Biochemist: The target is 3-hydroxymyristoyl/3-hydroxydecanoyl-(acyl carrier protein) dehydratase from Ruminobacter.

Its sequence is: MNLPDFGKSEVSENSLRIQARFPEKLDWFNGHFEYRKIFPGVGQLYVISRLAEKFFGINLNTDGVSFDTVKYNHMIFPETEAVISISVGNGSLSFVIADASDESMIYSQGKISFGK

The starting minibinder is: MPRRKRKRLIFTIDIDEEDDNLTLTIKIYTESANLDPILDLAPKAADGKGFEEVAMDALKKLKEKGRRELIITRTLTDKDGNEWTVTYILRLQN

Co-folded model of the target and the binder:
């Protein structure tokens, strides 16, 4: 299992806001960590890519995609409840993964360019 | 003339330590804009570790040696048999 449990979503023309819970059983948590299970940054990019395809028809597994800057502020632990926000425009996608209970707590954020 | 052309994948990780928090800013250069090689090769180049653990290990080593940059390079094969040079560039930002 490699995607979080998705909950409520709010979708507009160029934006998505979706609830996501990261259960411990996700394969991403079975990495080489001595003391703590962490949902790794590459897994977060995978989740964003799957949401981008599902909600906006954007394929991030093709030529012309560039990962501009990704910032990881806080680690995602098992059973974390988050809100994932995606905005699309001008040939790019911006995302934020924040805590569902305190959205000022940012787990990660980034920008991905496509169509180049 | 090169005998064999390898694709390059480079993770530049800027490590910003403030108080009890560690913020990572990662720029990814890849000669294939395909996400699949990133998902496959990132942990392979780091003994199964994610970006966060790689950064924590690097931070400890850089502080111990009084250095501001660490470069780790591996030659790896992806799931499709393509050969890659995978590089982590880990830099202290203050």
């Amino acid at each position: 299992m490699n995607l979080p449990d998705f909950g409520k979503s709010e979708v507009s023309e160029n934006s998505l806001r979706i609830q996501a819970r990261f259960p411990e059983k996700l394969d991403w948590f079975n990495g080489h960590f001595e003391y703590r299970k962490i949902f790794p940054g590459v897994g977060q990019l995978y989740v964003i890519s799957r949401l981008a395809e599902k909600f906006f028809g954007i394929n991030l597994n093709t030529d012309g995609v560039s990962f501009d800057t990704v910032k990881y502020n806080h680690m995602i632990f098992p059973e974390t409840e988050a809100v994932i926000s995606i905005s699309v425009g001008n040939g790019s996608l911006s995302f934020v993964i924040a805590d569902a209970s305190d959205e000022s707590m940012i787990y990660s954020q980034g920008k991905i360019s496509f169509g180049k | 003339m090169p005998r064999r052309k390898r694709k390059r994948l480079i993770f530049t990780i800027d490590i910003d330590e403030e108080d009890d928090n560690l913020t990572l800013t990662i720029k990814i250069y890849t000669e294939s804009a395909n996400l699949d090689p990133i998902l496959d090769l990132a942990p392979k180049a780091a003994d199964g570790k994610g970006f966060e653990e790689v950064a924590m290990d690097a931070l400890k080593k850089l502080k111990e040696k009084g250095r501001r940059e660490l470069i780790i390079t591996r030659t790896l094969t992806d799931k499709d048999g393509n050969e890659w040079t995978v590089t982590y560039i880990l830099r202290l930002q203050n």

All structures and binding changes here are computed predictions, not laboratory measurements.

What does L24F do in the first round?

Structural biologist: It is predicted to impair binding. L24, in the binder's second strand, shares a backbone hydrogen bond with target Y72. Phenylalanine loses that bond and only grazes Y72, while binder N21 loses its hydrogen bond to target H74. The larger ring may disturb the pairing of the strands.

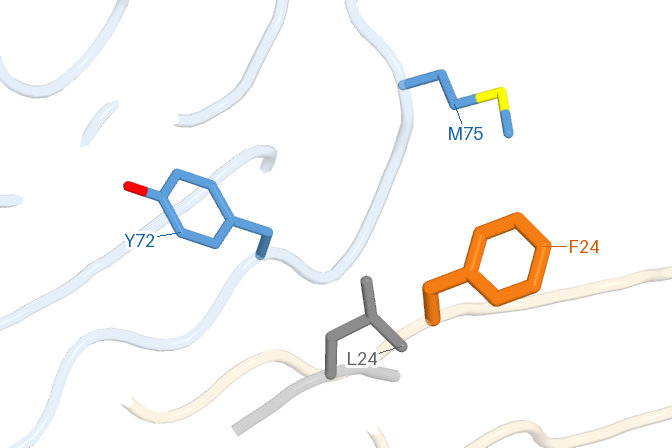
L24F beside target Y72 and M75, with the old side chain gray, the new one orange and target residues blue. Throughout, dashed lines are the polar contacts of just the one model drawn; only those that persist from model to model count as bonds in the text.

Biochemist: How about L35Q, in the binder's first helix?

Structural biologist: Predicted affinity falls. The leucine rests against target L45 and F67, and its backbone hydrogen-bonds to target N61. A polar amide plausibly suits that greasy patch less well, but the variant cannot be placed reliably on the target, so its contacts are unknown.

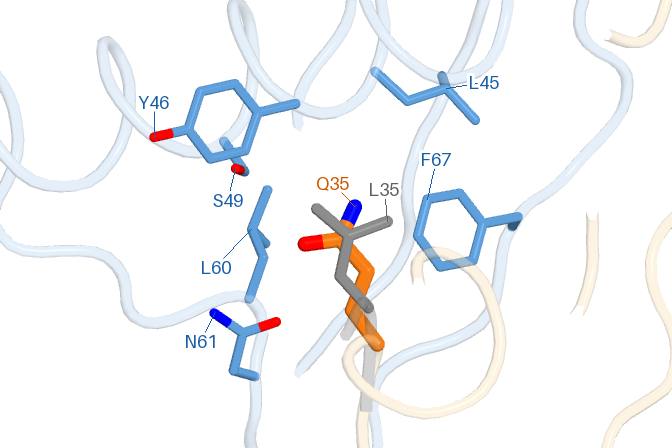
L35Q with target L45, Y46, S49, L60, N61 and F67.

Biochemist: And L22V, in the second strand?

Structural biologist: The prediction is essentially unchanged. Leucine and valine alike make only glancing contact with target Y72 and N73, so shortening this side chain seems to have little bearing on the interface.

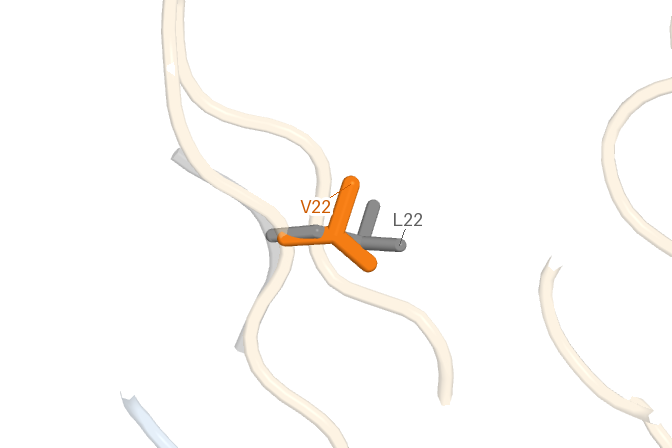
L22V, with no target residue near enough to be drawn.

Biochemist: What happens with L35F?

Structural biologist: It comes out level in the prediction. Phenylalanine keeps the contacts with target L45 and F67 and the backbone bond to N61, and also reaches target S49 and L60. The patch apparently has room for a ring, but touching more residues brings no clear advantage. The start remains the running best.

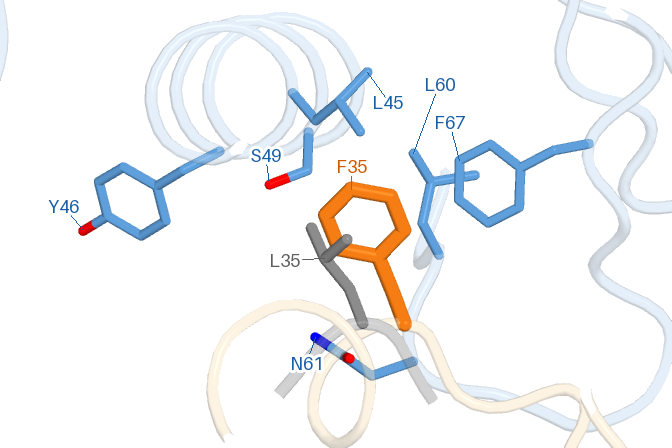
L35F among target L45, Y46, S49, L60, N61 and F67.

Biochemist: What about L39A+A42S, both in the first helix?

Structural biologist: The pair is computed to be unfavorable. Binder L39 lies against target V42 and Y46, whereas binder A42 just brushes target V42. No dependable bound arrangement emerges for the variant. Losing the leucine's hydrophobic surface is a likely cause, though the two changes cannot be separated.

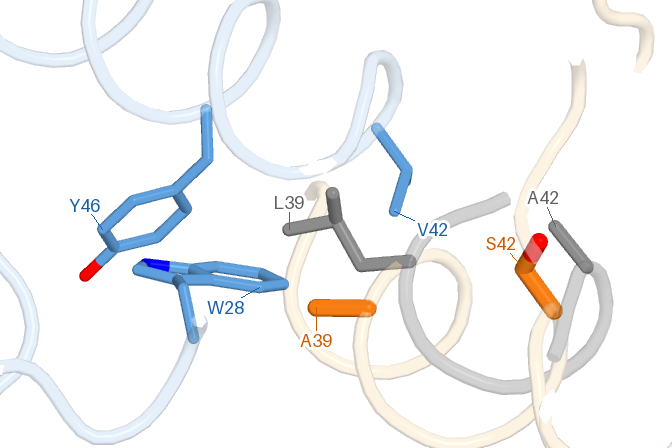
L39A+A42S with target W28, V42 and Y46.

Biochemist: How does L35N+E53W fare, with a change in each of two helices?

Structural biologist: It roughly ties with the running best by the score. Asparagine gives up the packing against target L45 and F67 and makes a backbone hydrogen bond to target D63. Tryptophan leans on target F33, as the glutamate does.

The binder also shifts. Its I28 gains a backbone bond with target F67, and its K27 and P37 meet target D68 and N61, respectively. Meanwhile, binder N21 loses target H74, and binder N34 and D36 lose their contacts with N61. Gains may offset losses, but neither change can be judged alone, and neither is kept.

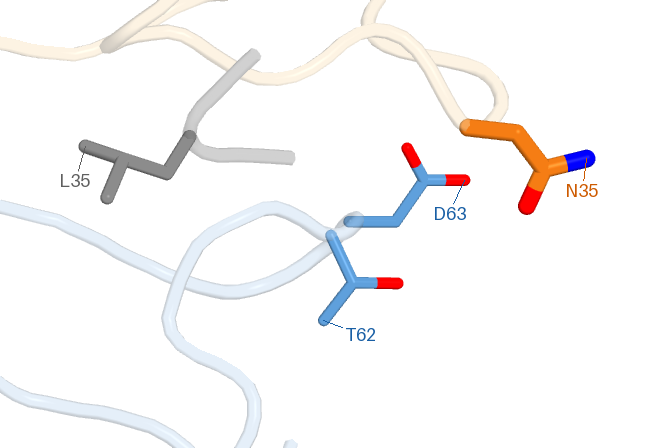
L35N near target T62 and D63, with the old binder laid onto the new pose.

Biochemist: And L35Y?

Structural biologist: That comes out behind in the prediction. Tyrosine still contacts target L45 and F67 and adds a hydrogen bond to the backbone of target Y46, but the bond to target N61 is gone. Since phenylalanine is tolerated, the hydroxyl may be awkward to accommodate, even with a bonding partner.

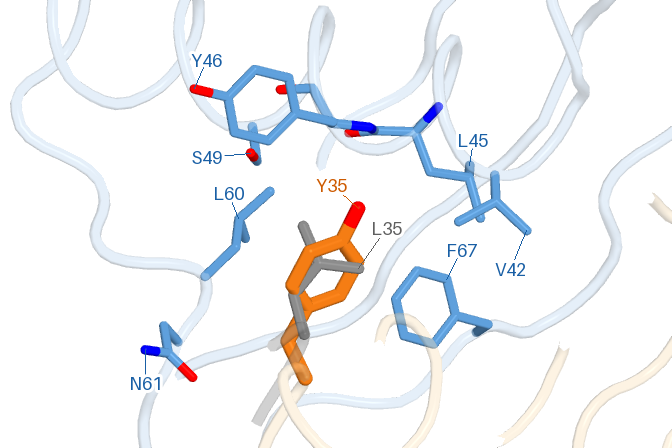
L35Y with target V42, L45, Y46, S49, L60, N61 and F67.

Biochemist: What does N34G do, in the loop before the first helix?

Structural biologist: Predicted affinity rises sharply. Asparagine sits against target N61, whereas glycine forms a backbone-to-backbone hydrogen bond with target T62. Binder A33 also settles against T62, and binder L24 gains packing with target Y72. Glycine can adopt backbone angles that are costly for other residues, which may let the loop fit the target more closely. N34G is carried forward in the new running best.

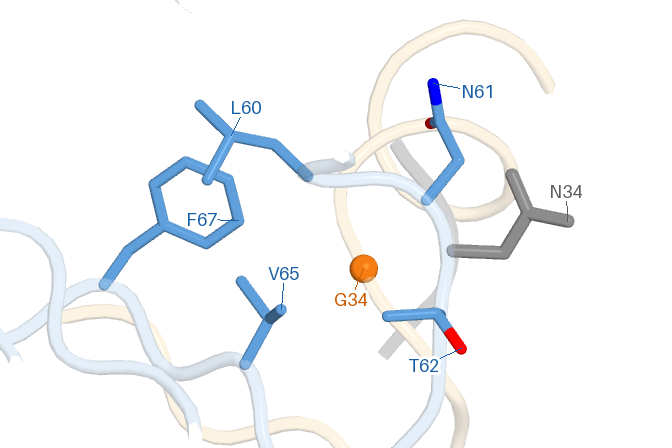
N34G with target L60, N61, T62, V65 and F67.

Biochemist: On that background, what about F51K in the second helix?

Structural biologist: It is far inferior by the score. The phenylalanine nestles against target G41, V42 and Y72, and lysine loses V42. Elsewhere, binder L24 and E52 stop packing against target Y72 and P40, respectively, and binder N21 loses a hydrogen bond to the backbone of target N73. A flexible, charged chain is probably a poor substitute for a ring in this largely nonpolar spot.

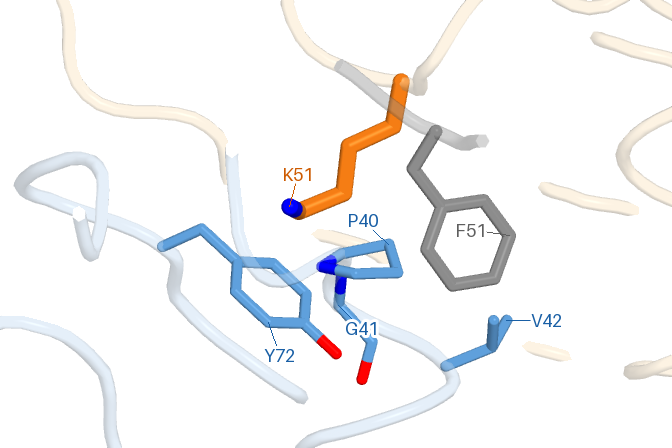
F51K beside target P40, G41, V42 and Y72.

Biochemist: How does I26L, in the second strand, compare?

Structural biologist: It is predicted to improve binding. Both residues share a backbone hydrogen bond with target V70 and touch target Y72, but leucine also packs against V70. Moving the side chain's branch one carbon outward seems to fit this hydrophobic surface better. I26L joins N34G in the running best.

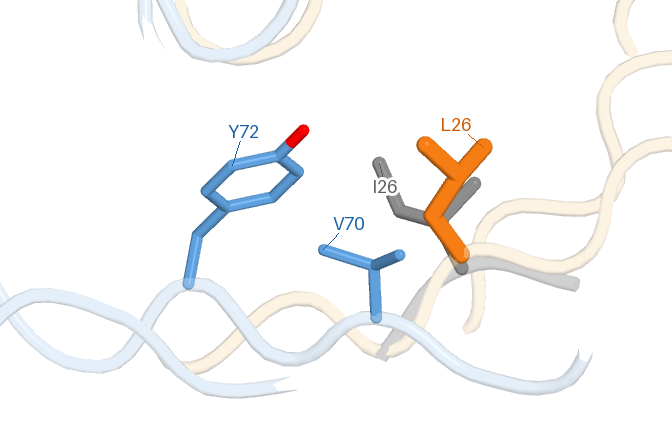
I26L with target V70 and Y72.

Biochemist: What comes of K27R+T30H, further along that strand?

Structural biologist: Predicted binding stays about the same. Arginine, like lysine, only skims target D68 and T69. Histidine adds a hydrogen bond to the backbone of target V65, where threonine has no consistent contact. That bond may merely replace one with water, and the pair is not kept.

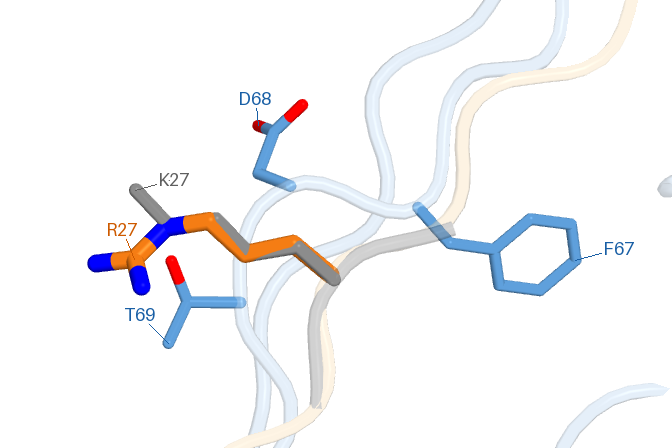
K27R near target F67, D68 and T69.

Biochemist: And L26F?

Structural biologist: Predicted affinity falls steeply. Phenylalanine retains the backbone bond to target V70 and the packing with V70 and Y72, so its own contacts don't explain the drop. However, binder L24 loses its packing with target Y72, and binder E52 with target P40. The bulkier ring may nudge other parts of the interface apart.

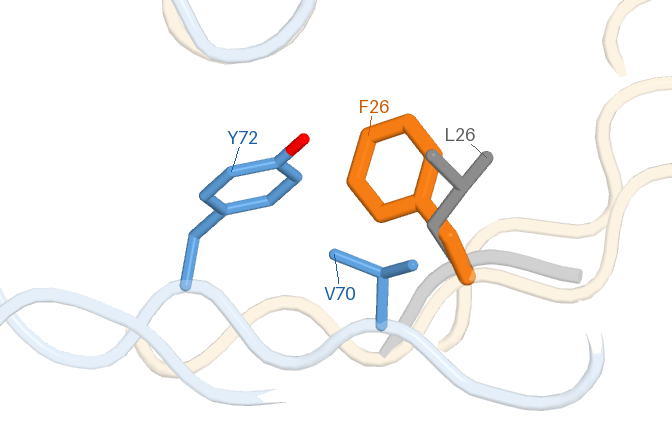
L26F beside target V70 and Y72.

Biochemist: What is the effect of T23K, also in the second strand?

Structural biologist: There is no real difference by the score. Either side chain lies against target N73 in a loop, and lysine's charge finds no new partner. The threonine stays.

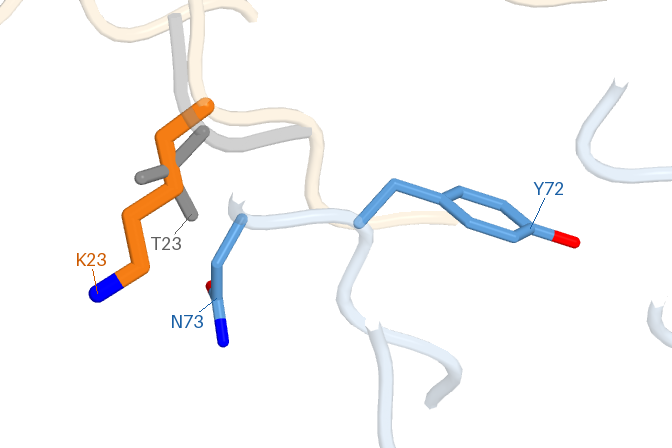
T23K with target Y72 and N73.

Biochemist: How about L24W?

Structural biologist: It is computed to be strongly unfavorable. Tryptophan preserves both the backbone bond and the packing with target Y72, but binder N21 loses its hydrogen bond to the backbone of target N73. That alone hardly accounts for so large an effect. Together with L24F, it suggests that aromatic bulk here unsettles this end of the strand.

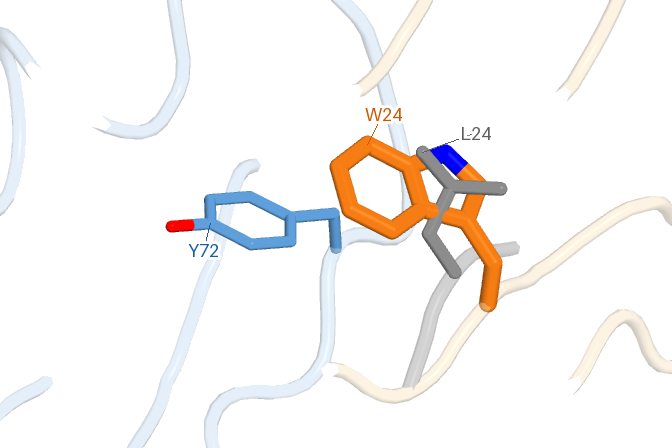
L24W next to target Y72.

Biochemist: What does the round with K27R+E52P show?

Structural biologist: The pair comes out far behind in the prediction. Binder E52 lies across target I38, P40 and M75 and hydrogen-bonds to the backbone of target G41. Proline keeps only M75, and binder M56 parts from target F33. Arginine again makes little contact. Proline is the likelier culprit, since it can distort the second helix and K27R appears in an earlier neutral pair, but this round does not isolate it.

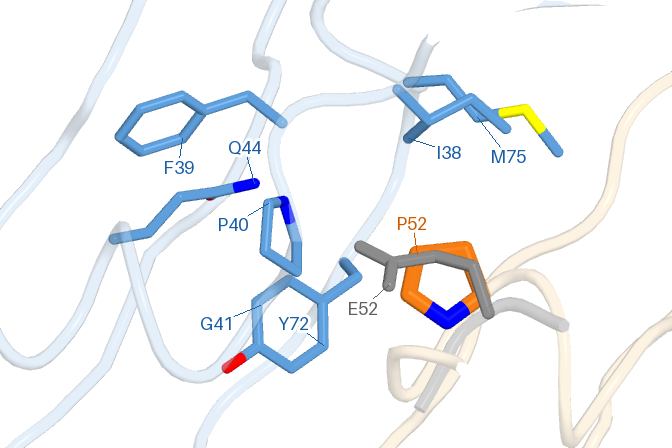
E52P with target I38, F39, P40, G41, Q44, Y72 and M75.

Biochemist: And S32G+D40E?

Structural biologist: That pair is superior by the score and enters the running best. The contacts say little about why. In the binder's loop, G32 just grazes target D63, where serine has no lasting contact. In its first helix, neither D40 nor E40 consistently reaches the target. Extra loop flexibility could help, but neither change can take the credit alone.

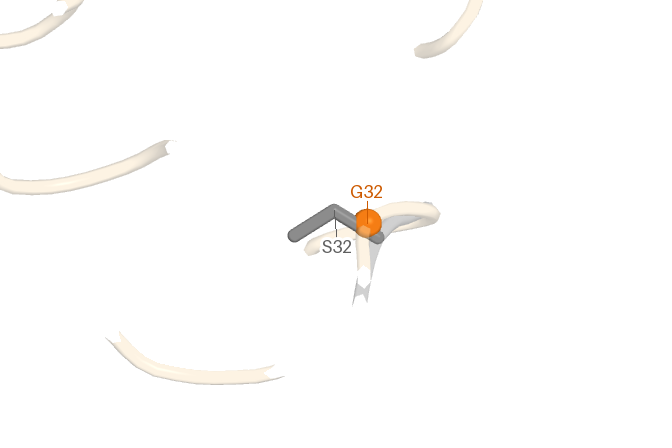
S32G, with no target residue close enough to appear.

Biochemist: What happens with E52A?

Structural biologist: Predicted affinity holds roughly steady. Alanine keeps target I38 but gives up P40, M75 and the bond to G41. Binder A33 and M56 pick up target D63 and M75, respectively, while binder D57 comes near the like-charged target E34. The glutamate's contacts thus appear replaceable, which suggests that any harm from proline involves the helix backbone. E52 is retained.

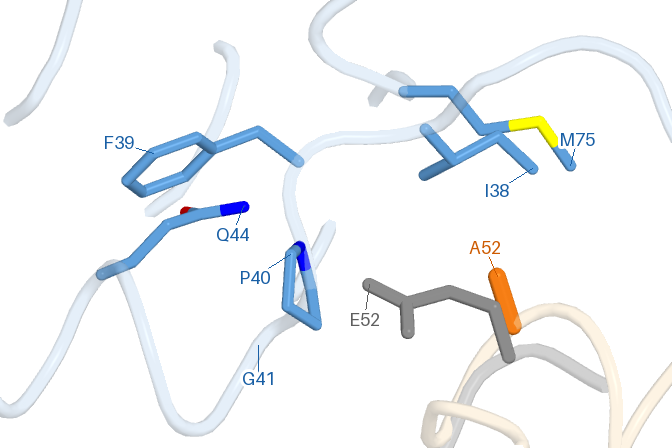
E52A with target I38, F39, P40, G41, Q44 and M75.

Biochemist: And M56E, in the same helix?

Structural biologist: It is computed to be about neutral. Methionine rests against target F33, whereas glutamate forms a salt bridge with target R36. This looks like an even trade of a hydrophobic contact for a charge pair, and the change is not kept.

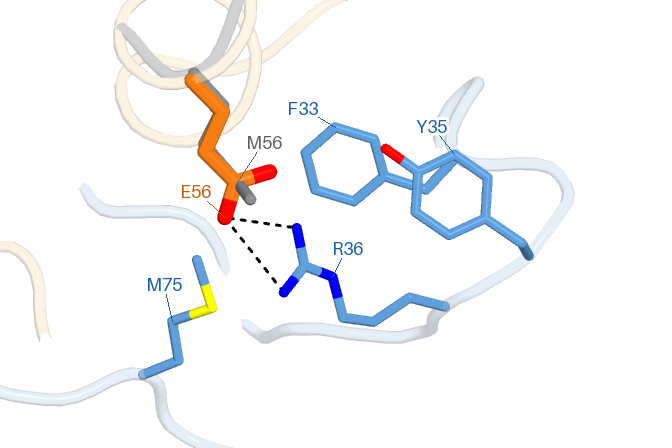
M56E near target F33, Y35, R36 and M75.

Biochemist: Which design ranks highest overall?

Structural biologist: The one carrying I26L+S32G+N34G+D40E. It comes out far ahead of the start in the prediction, with a confidently modelled interface.

Its sequence is: MPRRKRKRLIFTIDIDEEDDNLTLTLKIYTEGAGLDPILELAPKAADGKGFEEVAMDALKKLKEKGRRELIITRTLTDKDGNEWTVTYILRLQN

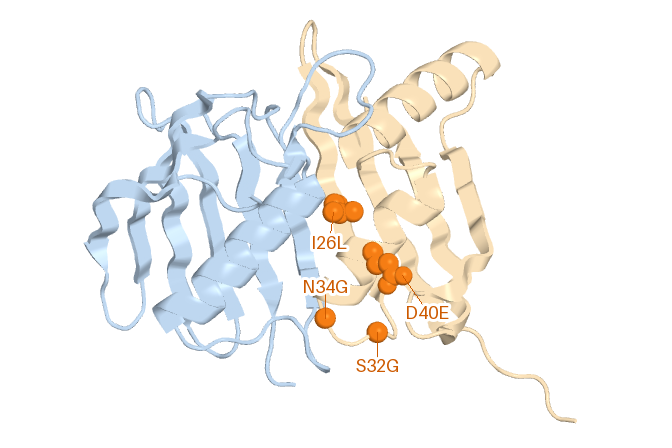
The whole final complex, with the target pale blue, the binder pale orange and side chains that differ from the start as orange spheres.

Biochemist: So what does this target want from a binder?

Structural biologist: The predictions favor a strand that pairs with the target's backbone, through binder position 24 at target Y72 and position 26 at target V70. Leucine does best among the residues tried at both. In the binder's following loop, they favor glycine at 34, bonded to target T62. Glycine at 32 and glutamate at 40 are supported only as a pair.

The binder's helices supply hydrophobic side chains: leucine or phenylalanine at 35 against target L45 and F67, phenylalanine at 51 against target G41, V42 and Y72, and probably leucine at 39 against target V42 and Y46. Binder positions 22, 23 and 56 tolerate the replacements tried, and 52 accepts alanine.

In the binder, the predictions argue against aromatic rings at 24 and 26, lysine at 51, glutamine or tyrosine at 35, and probably proline at 52.